# Exploring replacements in a nanobody against bacterial thioredoxin

The target was bacterial thioredoxin: MVLKFTDANFEDEVINSDMPVLVDFWAEWCGPCRMIAPIIERLAIDYLGQVKVGKLNVDENRETAIALGIMSIPTVMIFKDGKVLDTIIGYQPENVFREKIEKALKK

The starting nanobody, numbered sequentially, was: QVQLVETGGGLVQPGGSLRLSCTASGFLFNLRSLTWYRQAPGKQRELVAVISPFNGKTNYTDSVRGRFTISRDNTKNMVYLQMNSLKPEDTAVYYCNVRKNNSWGQGTQVTVSS

The two are predicted to dock like this:
Amino acid sequence: MVLKFTDANFEDEVINSDMPVLVDFWAEWCGPCRMIAPIIERLAIDYLGQVKVGKLNVDENRETAIALGIMSIPTVMIFKDGKVLDTIIGYQPENVFREKIEKALKK
Amino acid sequence: QVQLVETGGGLVQPGGSLRLSCTASGFLFNLRSLTWYRQAPGKQRELVAVISPFNGKTNYTDSVRGRFTISRDNTKNMVYLQMNSLKPEDTAVYYCNVRKNNSWGQGTQVTVSS
């Protein structure tokens, strides 16, 4: 299940998480964001219990988007121990996301 | 790397005031709650005040409520503690930190004595 991240819950759900967190930054107007949505949904299922997977709407959650310097969407970030480990900008094939998730799990 | 530098401590008489400052780096400052702690000689480190990101909500331990004010400046990556009506029991080394960070700065000594 893809979680919903907001300005109100980002610190507790993402920054303070005990496991790695993948965050999909998107907006309603973003066509390419729809292209990666099926990938994000598969990752949420496949990594359940190992990686939190969720999305944050940048139009509805401007404080978090500004604080992270989100300049374009889609952007996907992987967090671990309160730090940004990897950033994936734009469309990428599914194996790129899986490789970065696996890197985060090894640490 | 997380770096926390506390300043502004000193020797003050009861009833006096001090303003502590903390410069923070090495983490996502704008997304984190910031906390002041203190440790008196022979005692465990205790929470003093916390300030949330974004909406700036604050909370205080009972012994300082109404006397201390925590604030933050996200443009300078600084957190402050304004301490008024100081009492001898406020004597401690004061530290700033974020949740789940195990590294501490040197702290700043506050001594309240007649």

All structures and outcomes were computed, and none was measured in an experiment.

## Leucine 28 to serine, leucine 31 to histidine, arginine 32 to lysine, phenylalanine 54 to leucine

In the binder's CDR1 loop, Leu28 touched target Leu68, Leu31 lay against target Phe10, Ile15, Thr64, Ala67 and Leu68, and Arg32 met target Ile15 and formed a salt bridge with Glu11. In CDR2, Phe54 rested on target Asp7 and Glu63.

These replacements likely made the binder much looser than the parent, the best design so far. No reliable pose emerged, possibly because too much nonpolar contact was removed.

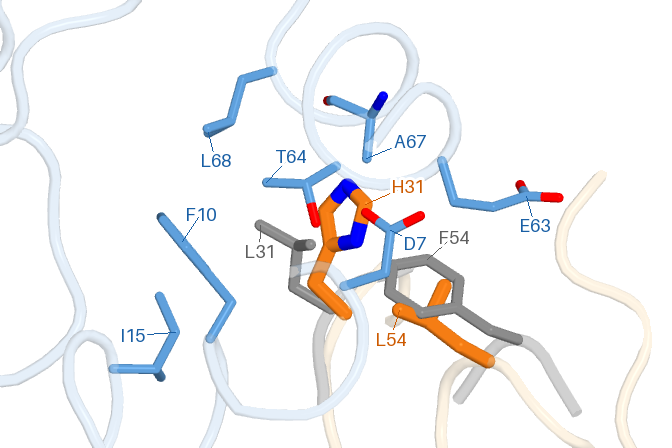
Leucine 31 to histidine and phenylalanine 54 to leucine are overlaid on the parent's pose, with old side chains gray, new ones orange and target residues, including Phe10 and Glu63, blue. Here and below, any dashes link polar atoms that lie close in one sampled model; only those that persist from model to model count as bonds in the text.

## Leucine 31 to histidine, serine 33 to threonine

Binder Leu31 occupied the target's hydrophobic patch, while Ser33 in CDR1 hydrogen-bonded to target Glu11, partly through backbone. When modeled, the pair appeared to impair binding. The candidate could not be placed with confidence; polar histidine may have suited the patch poorly.

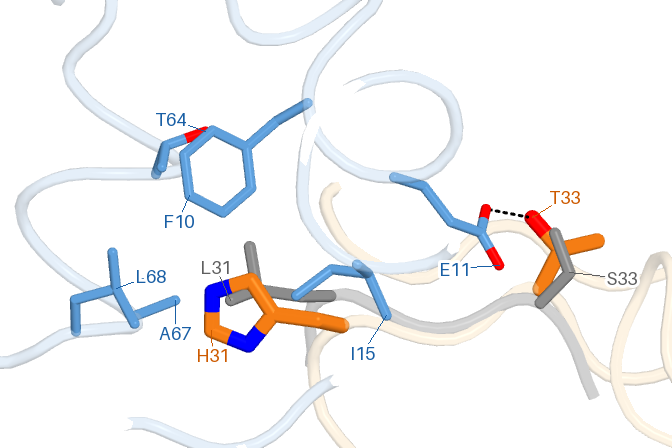
Leucine 31 to histidine and serine 33 to threonine appear with target Phe10, Glu11 and Ile15.

## Arginine 32 to leucine, phenylalanine 54 to tyrosine

Binder Arg32 paired with target Glu11, and Phe54 touched target Asp7 and Glu63. With these replacements, predicted binding was diminished. Leu32 only grazed target Glu11 and Ile15, while Tyr54 kept phenylalanine's partners. Either the reduced contact or the added hydroxyl could have been responsible.

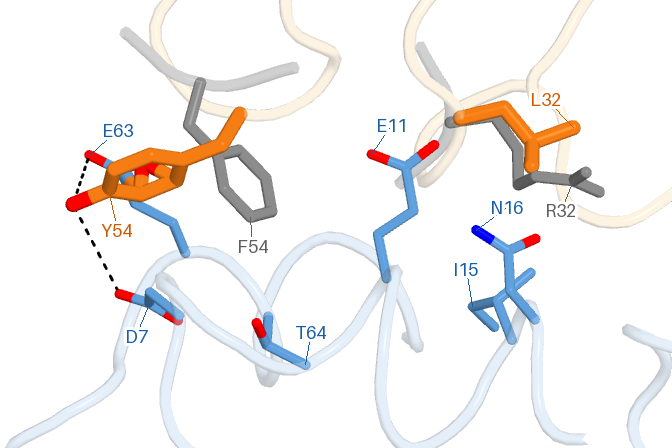
Arginine 32 to leucine and phenylalanine 54 to tyrosine appear with target Asp7, Glu11 and Glu63.

## Leucine 31 to histidine, serine 33 to asparagine, phenylalanine 54 to tryptophan, lysine 100 to arginine

Binder Leu31, Ser33 and Phe54 contacted target Phe10, Glu11 and Glu63, respectively. Lys100 in CDR3 bonded to the backbone of target Asn16 and paired with Asp18. The replacements likely produced a far looser binder. Its pose was uncertain, perhaps because bulkier side chains crowded the interface.

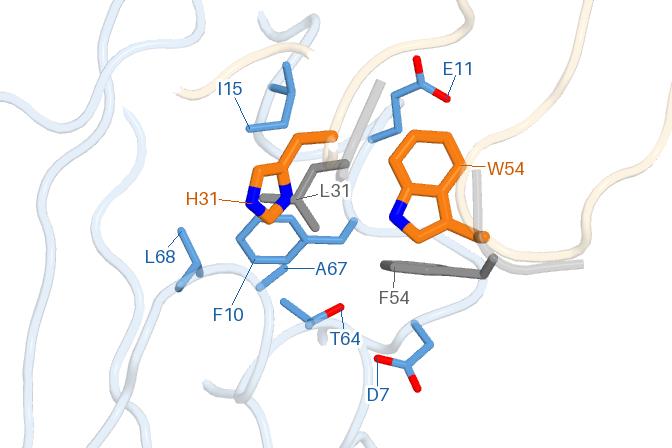
Leucine 31 to histidine and phenylalanine 54 to tryptophan are overlaid on the parent's pose near target Asp7 and Phe10.

## Leucine 31 to methionine, phenylalanine 54 to valine

Binder Leu31 spanned target helices, from Phe10 to Leu68, and Phe54 met target Asp7 and Glu63. In the model, this pair appeared to weaken binding. Val54 kept the same partners, but Met31 lost target Ala67 and Leu68, and binder Arg32 lost its salt bridge. Branched leucine may have filled the patch better than flexible methionine.

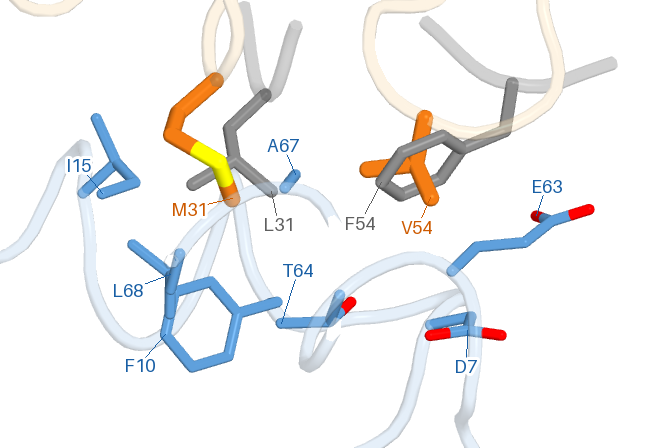
Leucine 31 to methionine and phenylalanine 54 to valine appear with target Glu63, Ala67 and Leu68.

## Leucine 28 to glutamate, phenylalanine 54 to proline

Binder Leu28 leaned on target Leu68, and Phe54 on target Asp7 and Glu63. With both replaced, predicted binding fell sharply. No dependable pose was found. A charge beside a nonpolar surface, or proline's constraint on CDR2, might explain the loss.

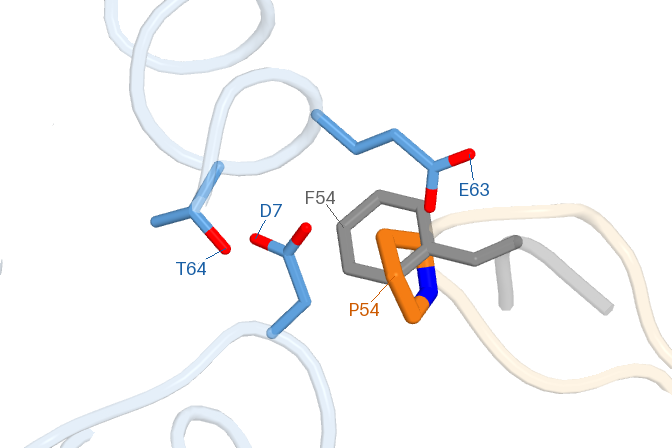
Phenylalanine 54 to proline appears with target Asp7, Glu63 and Thr64.

## Asparagine 30 to serine, arginine 32 to serine, serine 33 to histidine, phenylalanine 54 to leucine

In CDR1, Asn30 brushed target Ala67, while Arg32 and Ser33 held target Glu11; Phe54 in CDR2 met target Glu63. This set likely loosened binding relative to the parent. The new contacts were unresolved, so no single cause could be identified.

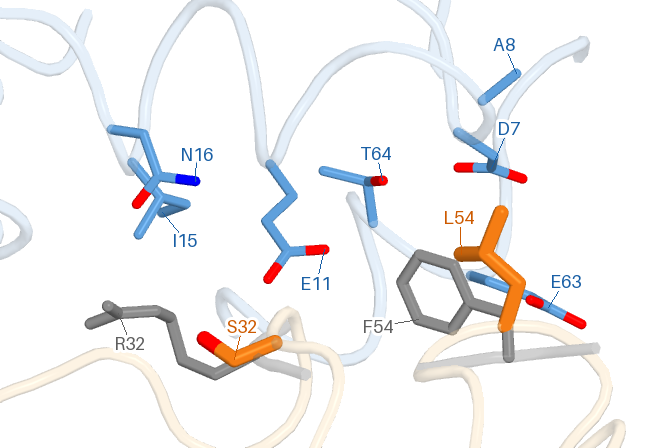
Arginine 32 to serine and phenylalanine 54 to leucine appear with target Glu11 and Glu63.

## Leucine 31 to serine, arginine 32 to tyrosine, serine 33 to aspartate, phenylalanine 54 to valine

The original residues covered the target's hydrophobic patch, Glu11, Asp7 and Glu63. Modeled together, the replacements appeared to impair binding severely. No convincing pose remained. Binder Ser31 offered little nonpolar surface, and Asp33 may have repelled target Glu11.

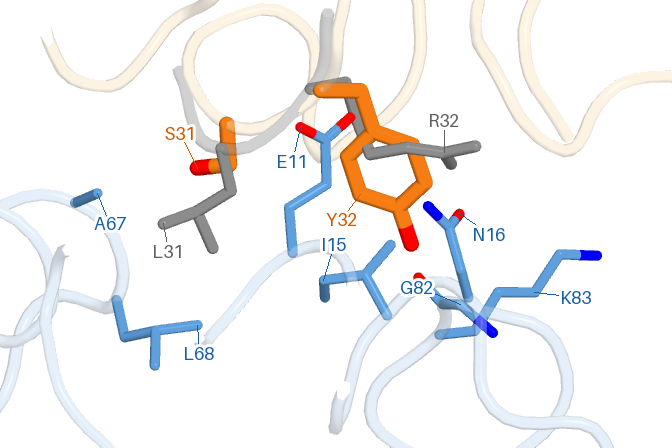
Leucine 31 to serine and arginine 32 to tyrosine are overlaid on the parent's pose near target Glu11 and Ile15.

## Arginine 32 to serine, serine 33 to lysine

Both original binder residues engaged target Glu11. With the positive charge moved one position along, computed binding appeared diminished. The pose was unreliable, but long lysine probably could not reproduce serine's close hydrogen bonds.

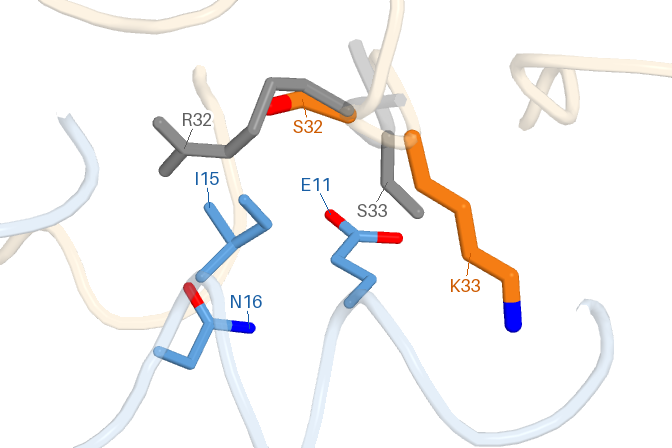
Arginine 32 to serine and serine 33 to lysine appear with target Glu11, Ile15 and Asn16.

## Leucine 31 to threonine, serine 33 to arginine

Binder Leu31 sat in the hydrophobic patch and Ser33 beside target Glu11. These replacements likely made a much looser binder. Its placement was uncertain; threonine may have been too small and polar for its site, and arginine too large for the other.

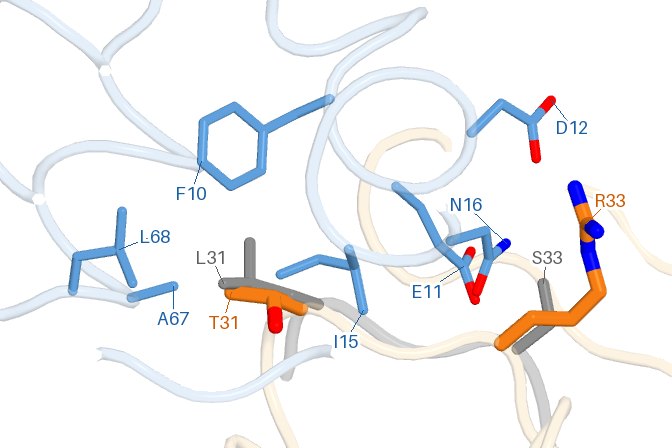
Leucine 31 to threonine and serine 33 to arginine appear with target Phe10 and Glu11.

## Leucine 31 to lysine, serine 33 to tyrosine

Binder Leu31 touched mostly nonpolar residues, and Ser33 bonded to target Glu11. The modeled pair appeared to impair binding greatly. No trustworthy pose resulted, consistent with the cost of burying lysine's charge or accommodating tyrosine's ring.

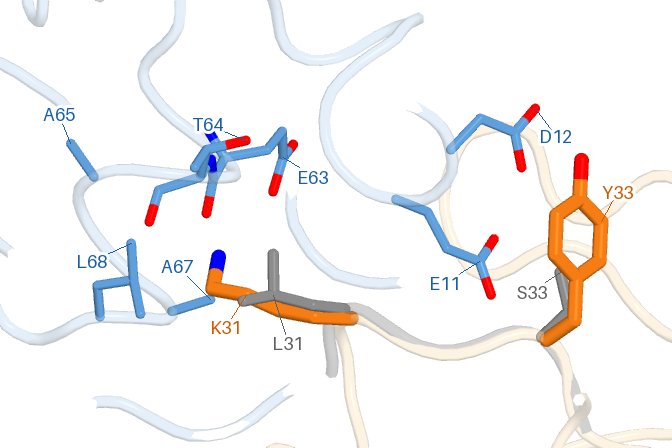
Leucine 31 to lysine and serine 33 to tyrosine are overlaid on the parent's pose near target Glu11 and Leu68.

## Leucine 28 to isoleucine, serine 33 to leucine

Binder Leu28 contacted target Leu68, and Ser33 target Glu11. In their replacements' presence, predicted binding was greatly diminished. The contacts could not be established. Leu33 lacked a hydroxyl for target Glu11, a plausible cause, although isoleucine's different branching could also have mattered.

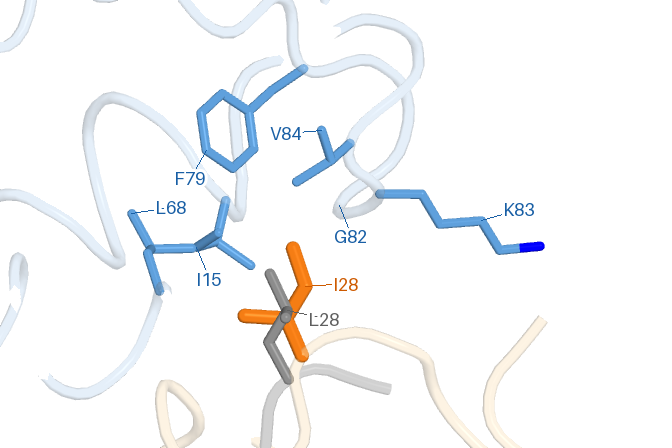
Leucine 28 to isoleucine appears with target Ile15, Leu68 and Phe79.

## Serine 33 to threonine, arginine 99 to lysine

Binder Ser33 hydrogen-bonded to target Glu11, whereas Arg99 in CDR3 had no stable target partner. The pair likely made the binder tighter than the parent.

Thr33 preserved the hydrogen bonds, Lys99 formed a salt bridge with target Asp12, and binder Arg32 settled against target Glu11. Keeping a small hydroxyl side chain while reaching another acidic residue probably helped, though neither replacement was tested alone. Both were carried forward.

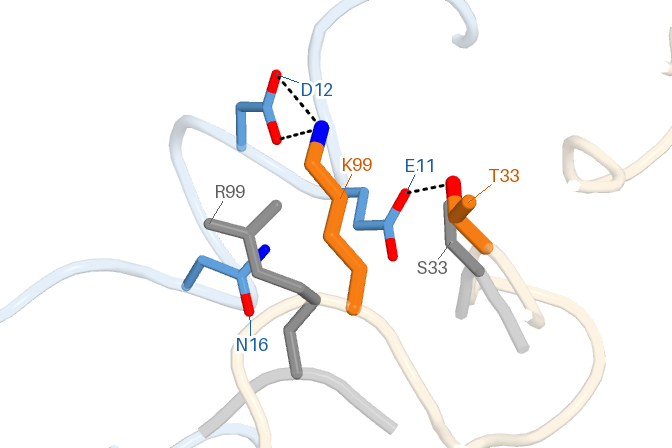
Serine 33 to threonine and arginine 99 to lysine appear with target Glu11, Asp12 and Asn16.

## Asparagine 55 to lysine, lysine 57 to glutamate

Neither of these CDR2 residues touched the target consistently. When modeled, their replacement appeared to enhance binding. The new side chains also lacked lasting partners, so contacts did not explain the gain. This candidate became the parent.

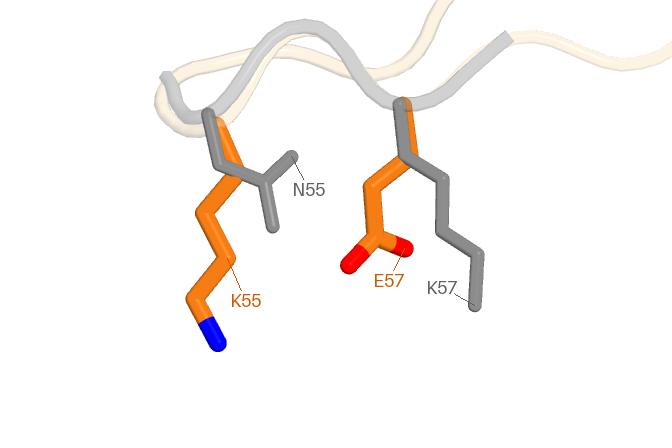
Asparagine 55 to lysine and lysine 57 to glutamate appear with no target residue near enough to draw.

## Asparagine 30 to aspartate, arginine 32 to leucine, leucine 34 to methionine, asparagine 102 to proline

Binder Asn30 skimmed target Ala67. Arg32 lay against target Glu11 and Ile15, with a salt bridge to Glu11 and a hydrogen bond to Asn16. Leu34 in CDR1 and Asn102 in CDR3 had no persistent target contact. With all four replaced, predicted binding was enhanced.

Leu32 gave up the polar bonds but stayed against target Glu11 and Ile15. Asp30 still only skimmed target Ala67, and Met34 and Pro102 gained no partners. Elsewhere, binder Leu28 reached target Phe79, and Lys99 met target Glu11. Improved packing may have outweighed the lost bonds. Leu32 had earlier been part of a losing candidate, so its companions evidently mattered. All four were kept.

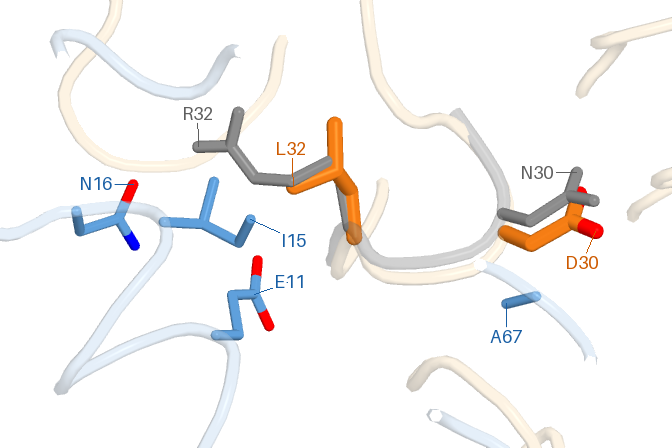
Arginine 32 to leucine and asparagine 30 to aspartate appear with target Glu11, Ile15 and Ala67.

## Leucine 32 to arginine, proline 53 to alanine

Binder Leu32 rested on target Glu11 and Ile15, and Pro53 in CDR2 grazed target Glu11. These replacements likely made the binder looser. Arg32 recovered its polar bonds, but Ala53 made no lasting contact, and binder Lys99 lost both target Glu11 and Asp12. Arginine may have competed with Lys99, or removing proline may have relaxed CDR2.

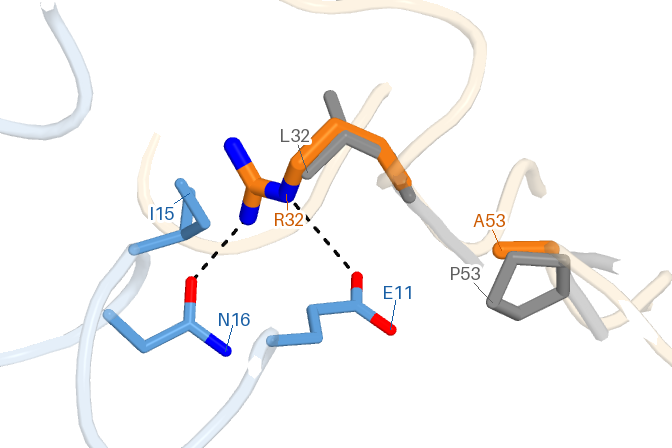
Leucine 32 to arginine and proline 53 to alanine appear with target Glu11, Ile15 and Asn16.

## Leucine 28 to proline, aspartate 30 to glycine, leucine 32 to valine, threonine 33 to serine

Binder Leu28 touched target Phe79, Asp30 brushed target Ala67, Leu32 met target Glu11 and Ile15, and Thr33 bonded to target Glu11. The modeled set appeared to impair binding heavily.

Ser33 kept the hydrogen bonds, but Pro28 only grazed target Ile15 and Gly82, Gly30 had no stable contact, and Val32 lost target Ile15. Binder Lys99 again lost its partners. The smaller side chains probably left CDR1 poorly packed.

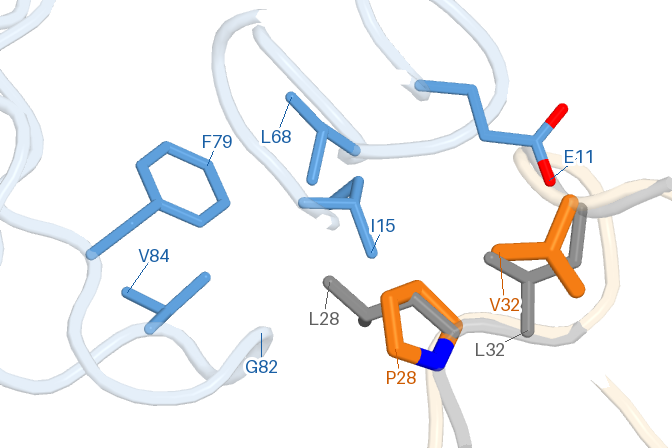
Leucine 28 to proline and leucine 32 to valine appear with target Glu11, Ile15 and Phe79.

## What the predictions favored

The best design carried Asp30, Leu32, Thr33, Met34, Lys55, Glu57, Lys99 and Pro102. It was predicted to bind far better than the starting nanobody, with moderate confidence in its interface.

Its sequence was: QVQLVETGGGLVQPGGSLRLSCTASGFLFDLLTMTWYRQAPGKQRELVAVISPFKGETNYTDSVRGRFTISRDNTKNMVYLQMNSLKPEDTAVYYCNVKKNPSWGQGTQVTVSS

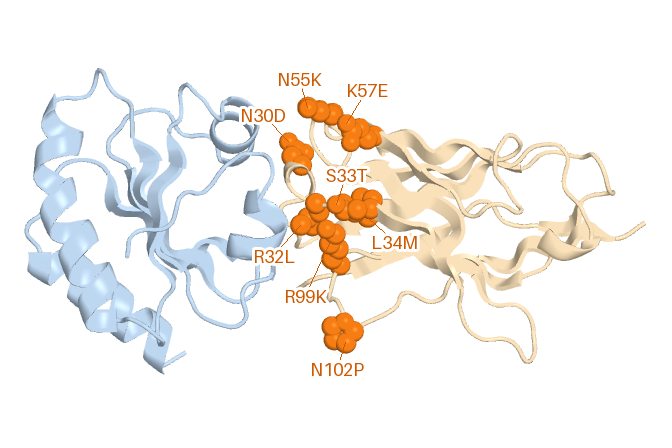
The final complex shows the target in pale blue, the binder in pale orange and the replaced side chains as orange spheres.

The predictions favored a binder with Leu31 on the target patch of Phe10, Ile15, Thr64, Ala67 and Leu68, flanked by Leu28 on target Phe79 and Leu32 on target Glu11 and Ile15. They also favored a small hydroxyl side chain at binder position 33 for target Glu11, Lys99 for target Asp12, and aromatic Phe54 against target Asp7, Glu63 and Thr64. Binder Lys100 remained against target Asn16.

They disfavored candidates with polar or charged residues at binder positions 28 and 31, bulky or acidic ones at 33, or any tested replacement of Phe54. Because replacements always came in groups, these preferences were inferred from combinations.